A loop tyrosine was the most distinctive residue of this site on the YdhG-like domain-containing protein from Bacillota, and the starting design, a 72-residue minibinder, surrounded it with side chains. All structures and binding effects described here were computed, and none was measured.

Target: MEENRISFKTIDEYILQFPIEVQEILKTIRKVIKEAAPDAKEKISYQMPAFVLNGTLVYFAAFKNHIGFFPTSSGINAFKKELSEYKGGKGSVQFPLDKPIPYELISKIVTFRVAENVKKVESKIKKKSSK

Starting binder: QFFLPYIFGPFAAELLKIYARAIREGKMTKEEASLEMAKEYLKENPEGKSGLITEDELDVMSDFFYWLFYEN

Modelled complex:
Amino acid sequence: MEENRISFKTIDEYILQFPIEVQEILKTIRKVIKEAAPDAKEKISYQMPAFVLNGTLVYFAAFKNHIGFFPTSSGINAFKKELSEYKGGKGSVQFPLDKPIPYELISKIVTFRVAENVKKVESKIKKKSSK
Amino acid sequence: QFFLPYIFGPFAAELLKIYARAIREGKMTKEEASLEMAKEYLKENPEGKSGLITEDELDVMSDFFYWLFYEN
């Protein structure tokens, strides 16, 4: 069954839906994530930009007044001190559009998520090879 | 910027209307509504191999709908 906006299948197409100023922020976030996770694959997951490396790393989306960043609960918990000034939920944090976006913090969180996902695969390999 | 319900399709747009009304009428908290909506949306739009909803997916989508109701 076809979803609405069927042509909306890439992060490029997702970004084009927004005002230019928001597009530039989204492009910058995308670039920061790519640099922190050069082996990750891009996709659209649940109508959001997502990066995948041995499972989902992060999602992100534009809202009316903020960027929603979704590094999952482990990403949120690992950086709760650095994220304490921002509104958030169990798997999410908001970065207001009327304030500088913390690109360095995004990079650090993505780097953590990469290490986490790689470690999970390494643990599975160890488990299978052990007798 | 308020085209997000349309982007998700008519099923999600209808769910947003129903749960937004329940929140407005005090029948559900925003937290309850966003969780239930995430469950319904993920059930109808599975992306995993087995169709199972992961805890991470539920946390993310529940938060997404929470912010969609509140901040937009």

That tyrosine, target Y46, met binder Y41 and L42 from helix 2, E47 from the following loop, and E57 and M61 from helix 3. Helix 3 also crossed a hydrophobic patch formed by target M48, Y59, F63 and F70, and reached the target's K87–S92 loop. Each variant was compared with the template, meaning the best design up to that point. All substitutions were in the binder.

## Variant 1: F8H

F8H, in the N-terminal loop, left predicted affinity about the same and was not kept. The phenylalanine had rested against target Q47, whereas histidine only grazed target I6 and Q47, suggesting that the original contact contributed little.

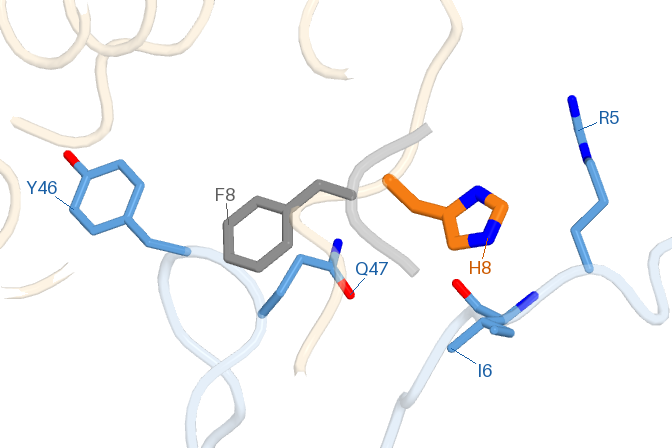
F8H near target R5, I6, Y46 and Q47, with the old side chain gray, the new one orange and target residues blue. Throughout, dashed lines are the polar contacts of just the one model drawn; the description keeps to bonds found in a majority of the models.

## Variant 2: V60R

V60R, in helix 3, came out behind in the prediction. Valine had sat against target Y59 and F70, and the arginine variant could not be placed reliably. A long, charged side chain probably suited this aromatic surface poorly.

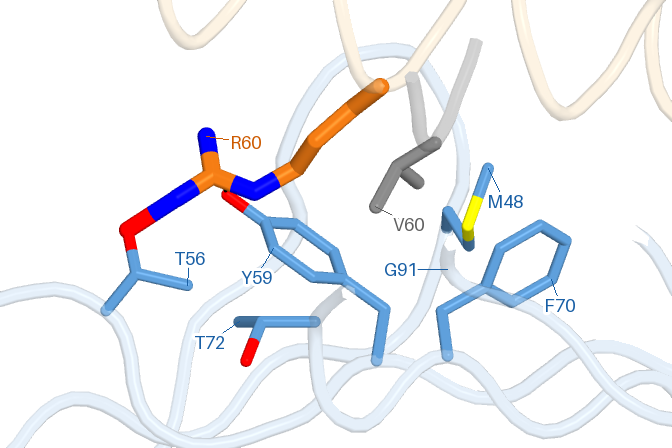
V60R with target M48, Y59, F70 and T72.

## Variant 3: I7L

The loop substitution I7L increased predicted affinity and gave a new template. Isoleucine had touched target F8 and Q47, while leucine retained only the latter, so the contacts did not explain the gain.

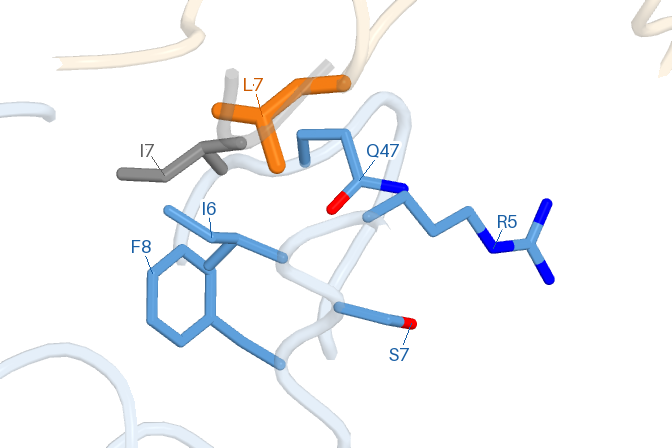
I7L beside target R5, F8 and Q47.

## Variant 4: D56N and F64I

Pairing D56N with F64I in helix 3 made little difference to the prediction, and the template stayed. Asparagine still met target T72, and isoleucine still met target M48, F63 and F70. Elsewhere, gains and losses may have cancelled: binder F8 reached target M48 and F63, while binder E47 lost its salt bridge to target K43.

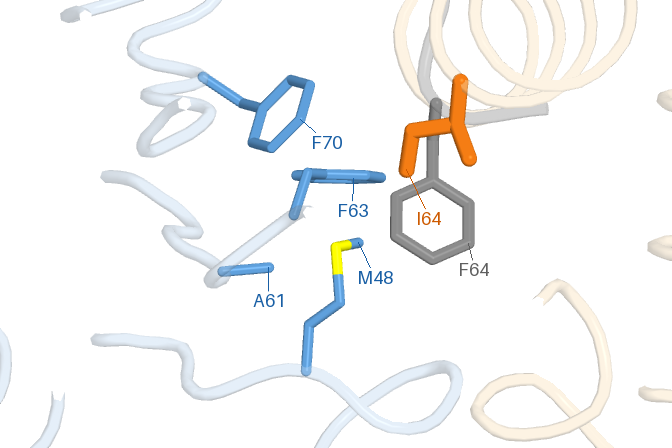
F64I among target M48, A61, F63 and F70.

## Variant 5: L42I and E47K

With L42I in helix 2 and E47K in the next loop, predicted affinity decreased sharply. Both positions still touched target Y46, but lysine lost the glutamate's salt bridge to target K43 and its hydrogen bonds to target S45 and the Y46 backbone. Charge reversal near a lysine was the likelier cause, although it was not tested alone.

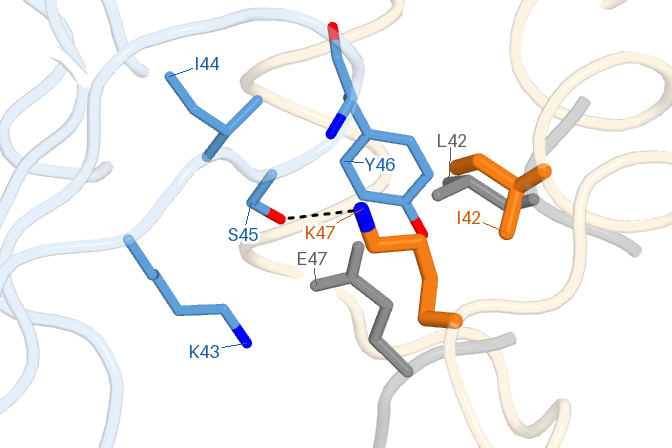
L42I and E47K beside target K43, S45 and Y46.

## Variant 6: E47Y, K49D and D63T

The loop substitutions E47Y and K49D, with D63T in helix 3, came out about level in the prediction and were dropped. Binder Y47 made no lasting contact, but D49, unlike the lysine before it, bonded to target K43 and S45, perhaps standing in for E47. Threonine traded the aspartate's hydrogen bonds with target K90–S92 for contact with target F70. The binder also shifted, further blurring the individual effects.

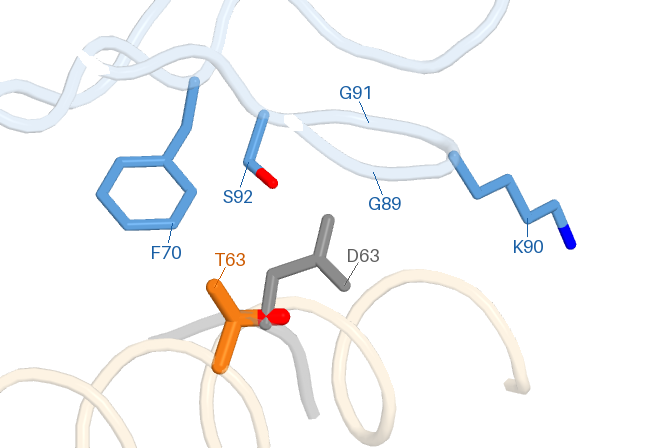
D63T with target F70 and G89–S92.

## Variant 7: W67Y and E71D

Predicted affinity held steady with W67Y and E71D in helix 3, so the template remained. Tyrosine preserved the tryptophan's hydrogen bond to target S92 and contacts with target F63 and Q94, leaving target G88 and reaching H66 and F70. The shorter acid at 71 exchanged a salt bridge with target K87 for contact with target K64.

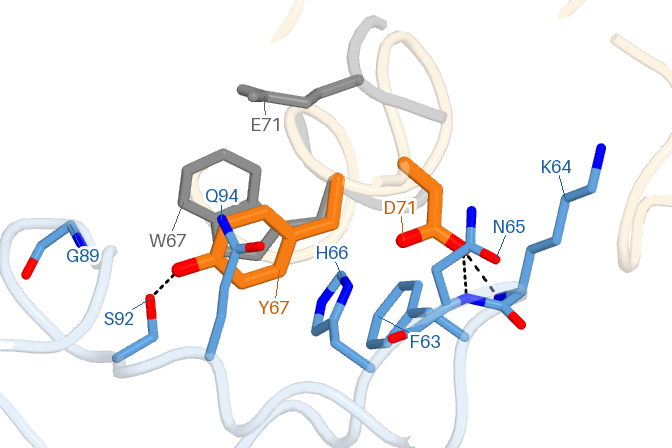
W67Y and E71D near target F63, K64, H66, S92 and Q94.

## Variant 8: W67Y and Y70E

W67Y with Y70E, also in helix 3, came out ahead in the prediction, and both were carried forward. Binder Y67 sat as in the previous variant. Position 70, formerly without a stable partner, gained a salt bridge to target K87 and a hydrogen bond to target Q94, while binder E71 bonded to the backbone of target K64. The new charge pair plausibly helped, though neither substitution was isolated.

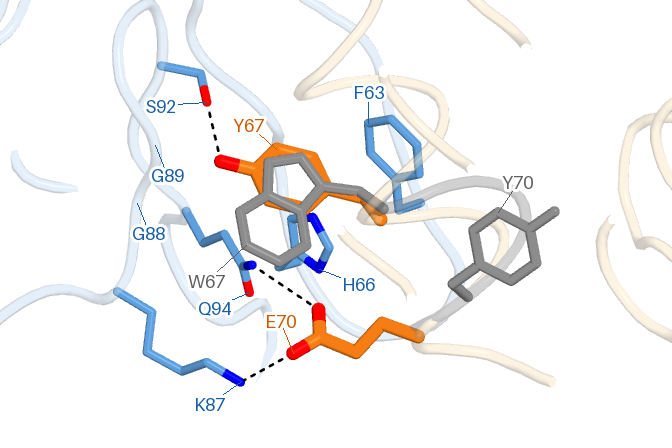
W67Y and Y70E near target F63, K87, S92 and Q94.

## Variant 9: S50D

S50D, in the loop before helix 3, left the prediction essentially unchanged and was not adopted. Neither side chain engaged the target consistently, so the added charge apparently had no partner.

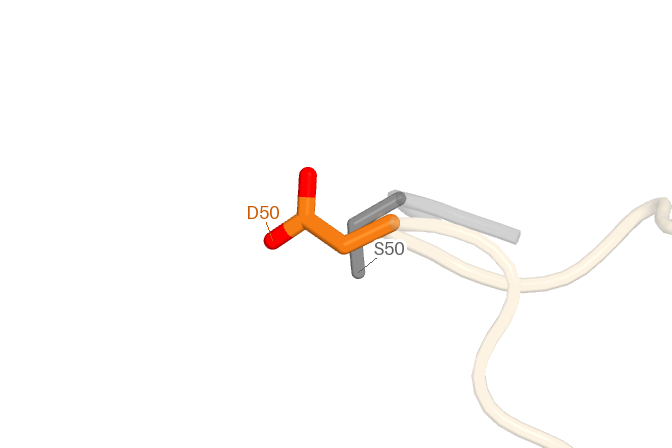
S50D, with no target residue near enough to draw.

## Variant 10: L7E, E14R and G48N

Predicted affinity increased with the loop substitutions L7E and G48N plus E14R in helix 1, and all three entered the template. Position 7 went from touching target F8 to making a backbone hydrogen bond with target Q17. Position 14 stayed out of the interface, and N48 only brushed target Y46. That tyrosine also gained contact with binder N45, and its backbone a hydrogen bond from binder Y41. A closer fit there may have helped, but no single substitution could be credited.

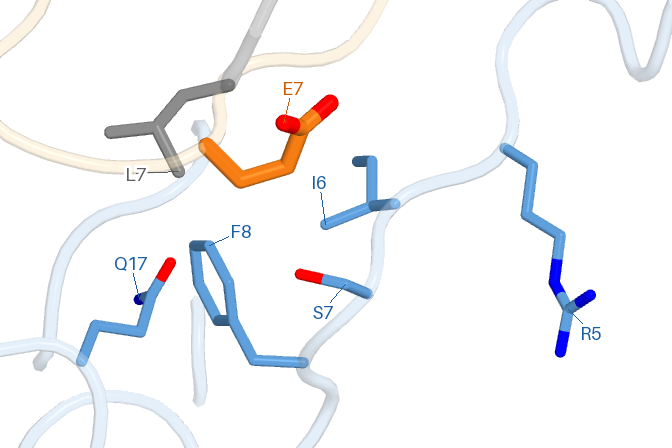
L7E with target R5, F8 and Q17.

## Variant 11: D56N

On its own, D56N in helix 3 came out even in the prediction and was not kept. Both acid and amide lay against target T72, suggesting that this contact needed no charge.

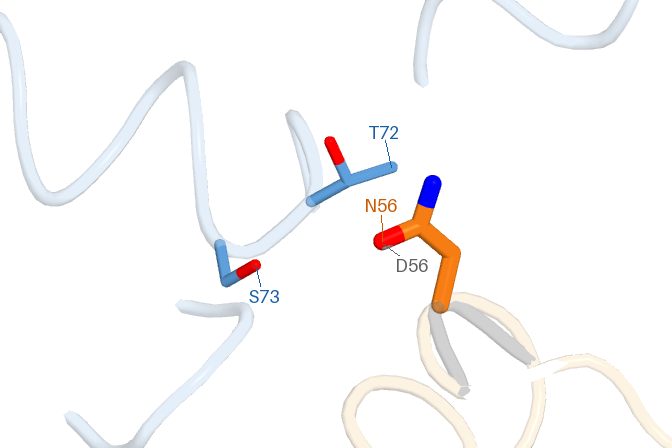
D56N beside target T72 and S73.

## Variant 12: N48D

The loop substitution N48D decreased predicted affinity. Its faint contact with target Y46 disappeared, as did the binder N45 contact and Y41 hydrogen bond to that residue. Although binder E47 regained its salt bridge to target K43, the extra charge may have unsettled the loop.

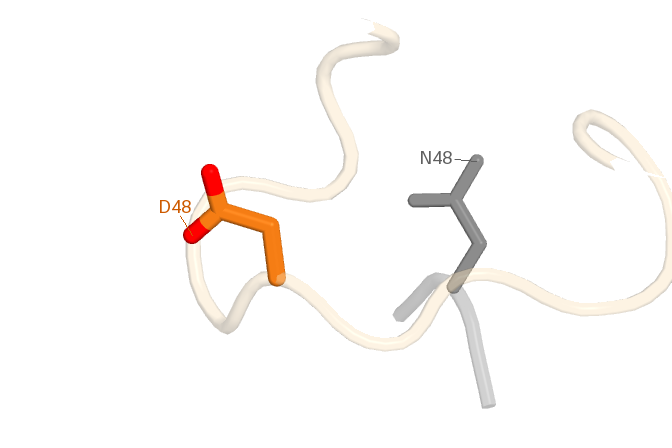
N48D, with the old binder overlaid on the new pose and no target residue near enough to draw.

## Variant 13: P5V and E47F

The variant carrying the loop substitutions P5V and E47F fell behind in the prediction. Valine settled against target Q17 and F18, where proline had made only glancing contacts. Phenylalanine, however, lost the glutamate's hold on target S45 and Y46. Its ring could not replace those hydrogen bonds and, unlike in variant 6, no nearby acid was added, which may explain the pair's result.

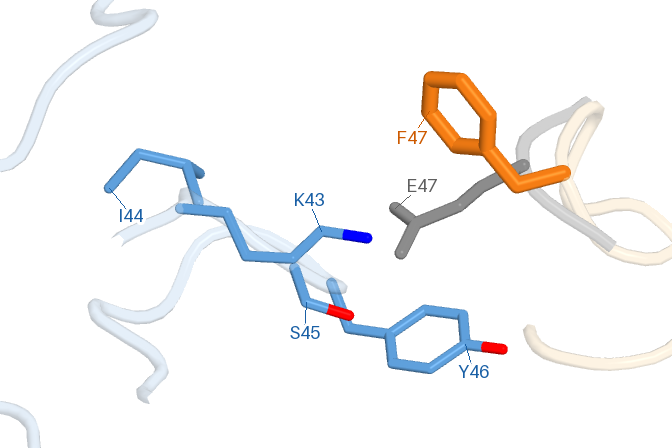
E47F near target K43, S45 and Y46.

## Variant 14: Y41N, E57F and E71F

Y41N in helix 2, with E57F and E71F in helix 3, came out far behind in the prediction. Binder Y41 and E57 had hydrogen-bonded to target Y46, and E71 to the backbone of target K64 and N65. No dependable pose emerged, possibly because polar anchors were removed at both ends of the interface.

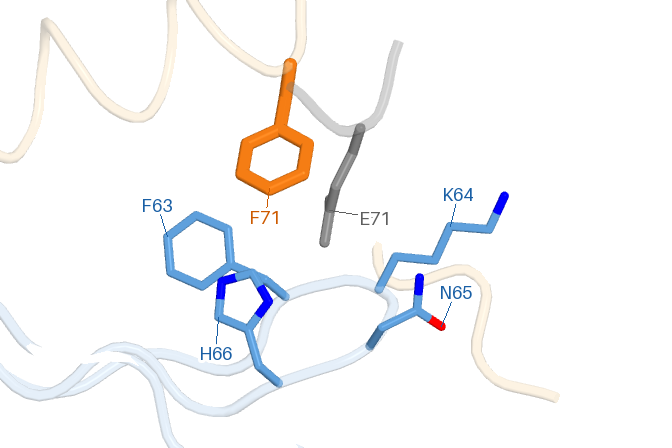
E71F with target F63, K64, N65 and H66.

## Variant 15: V60Y and M61L

A large decrease in predicted affinity followed V60Y and M61L in helix 3. Tyrosine stayed on target Y59 and F70 but exchanged target T72 for M48, and leucine met target Y46 more fully than methionine had. Binder Y41 and E47 lost hydrogen bonds to target Y46 and S45, respectively, hinting that added bulk disturbed the neighbouring fit.

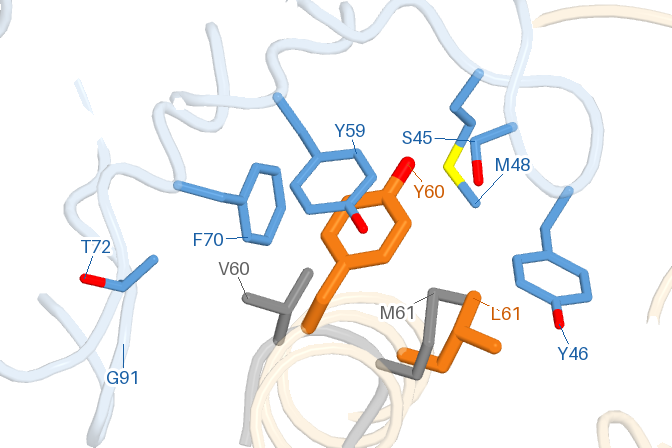
V60Y and M61L among target Y46, M48, Y59, F70 and T72.

## Variant 16: A12G

A12G, in helix 1, scarcely moved predicted affinity, and the template was retained. Alanine had only skimmed target Q47, so glycine had little to lose. The hydrogen bond from binder Y41 to target Y46 vanished here too, so its loss did not always signal a setback.

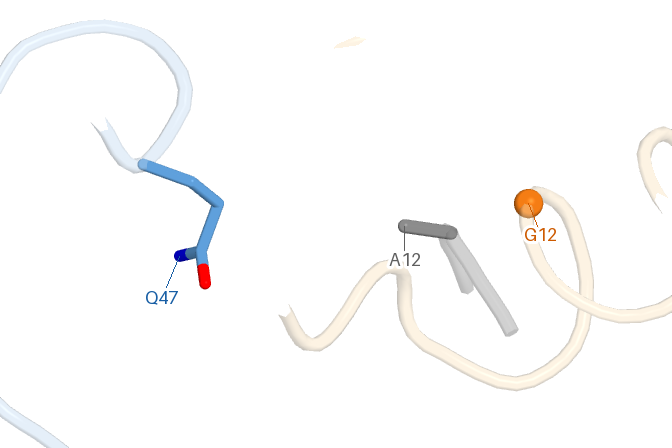
A12G near target Q47.

## Variant 17: V60L and F64D

Together, V60L and F64D in helix 3 decreased predicted affinity steeply. Leucine swapped target T72 for M48, and aspartate lost target F70 while remaining against target M48 and F63. Burying a charge in that hydrophobic patch was probably costly, though the larger residue at 60 may have contributed.

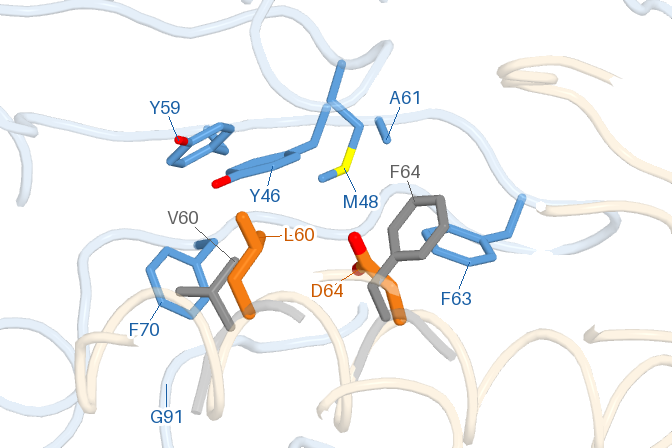
V60L and F64D among target M48, Y59, F63 and F70.

## Variant 18: F64I

F64I alone came out behind in the prediction. Isoleucine still reached target M48, F63 and F70, but the binder shifted, losing contacts that included Y67 with target F63 and V60 with target T72. The ring may have seated helix 3 better. Because F64I had been tolerated alongside D56N on an earlier template, its cost seemed to depend on context.

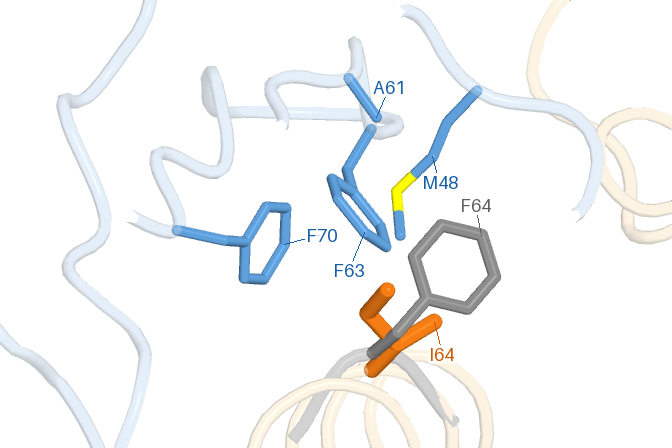
F64I with target M48, A61, F63 and F70.

## Variant 19: E71D

E71D, at the end of helix 3, finished level in the prediction and was not kept. Aspartate lost target F63 and N65 but preserved the hydrogen bond to the backbone of target K64, which apparently sufficed.

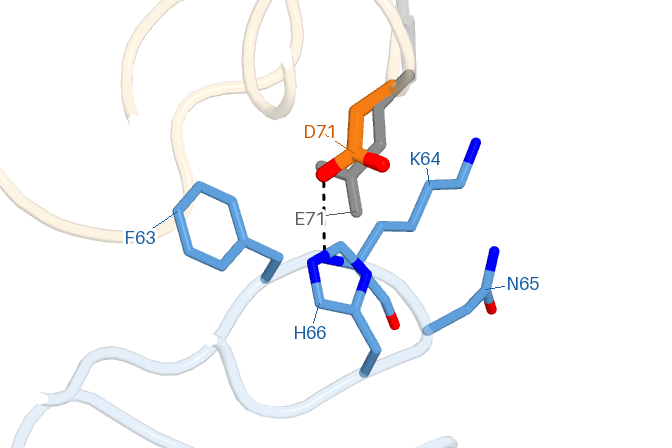
E71D beside target F63, K64, N65 and H66.

## What the predictions favored

The best design was variant 10, which came out far ahead of the start in the prediction and carried I7E, E14R, G48N, W67Y and Y70E.

Final binder: QFFLPYEFGPFAARLLKIYARAIREGKMTKEEASLEMAKEYLKENPENKSGLITEDELDVMSDFFYYLFEEN

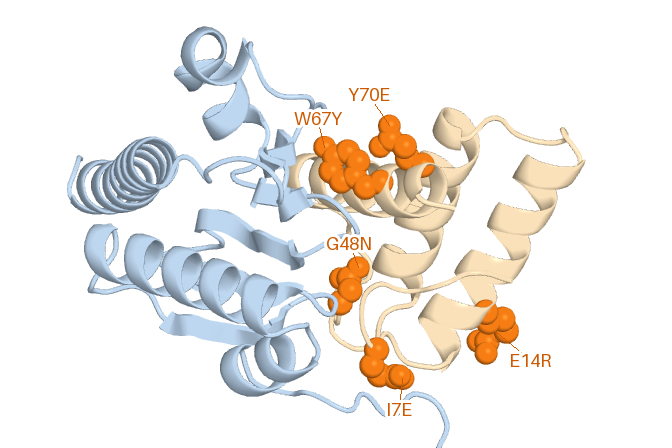
The final complex, with the target pale blue, the binder pale orange and side chains that differ from the start as orange spheres.

Along helix 3, the predictions favored a compact valine at 60 and phenylalanine at 64 against the target's hydrophobic patch. Beside them, they favored Y67 together with E70, offering a hydrogen-bonding ring to target S92 and an acid to target K87. Binder D63 bonded to the same target loop, although it was replaceable in one combination. Position 56 accepted acid or amide, and 71 either acid.

Around target Y46, the preferred arrangement combined packing from binder Y41 and L42, hydrogen bonds from Y41 and E57, a neutral asparagine at 48, and a loop acid, normally E47, facing target K43 and S45.

The predictions argued against bulk or charge at 60, an acid at 48 or 64, removing E47 without a nearby replacement, and stripping the hydrogen-bonding groups of Y41, E57 and E71 together. Several of these warnings came from combined substitutions and were less certain for any single position.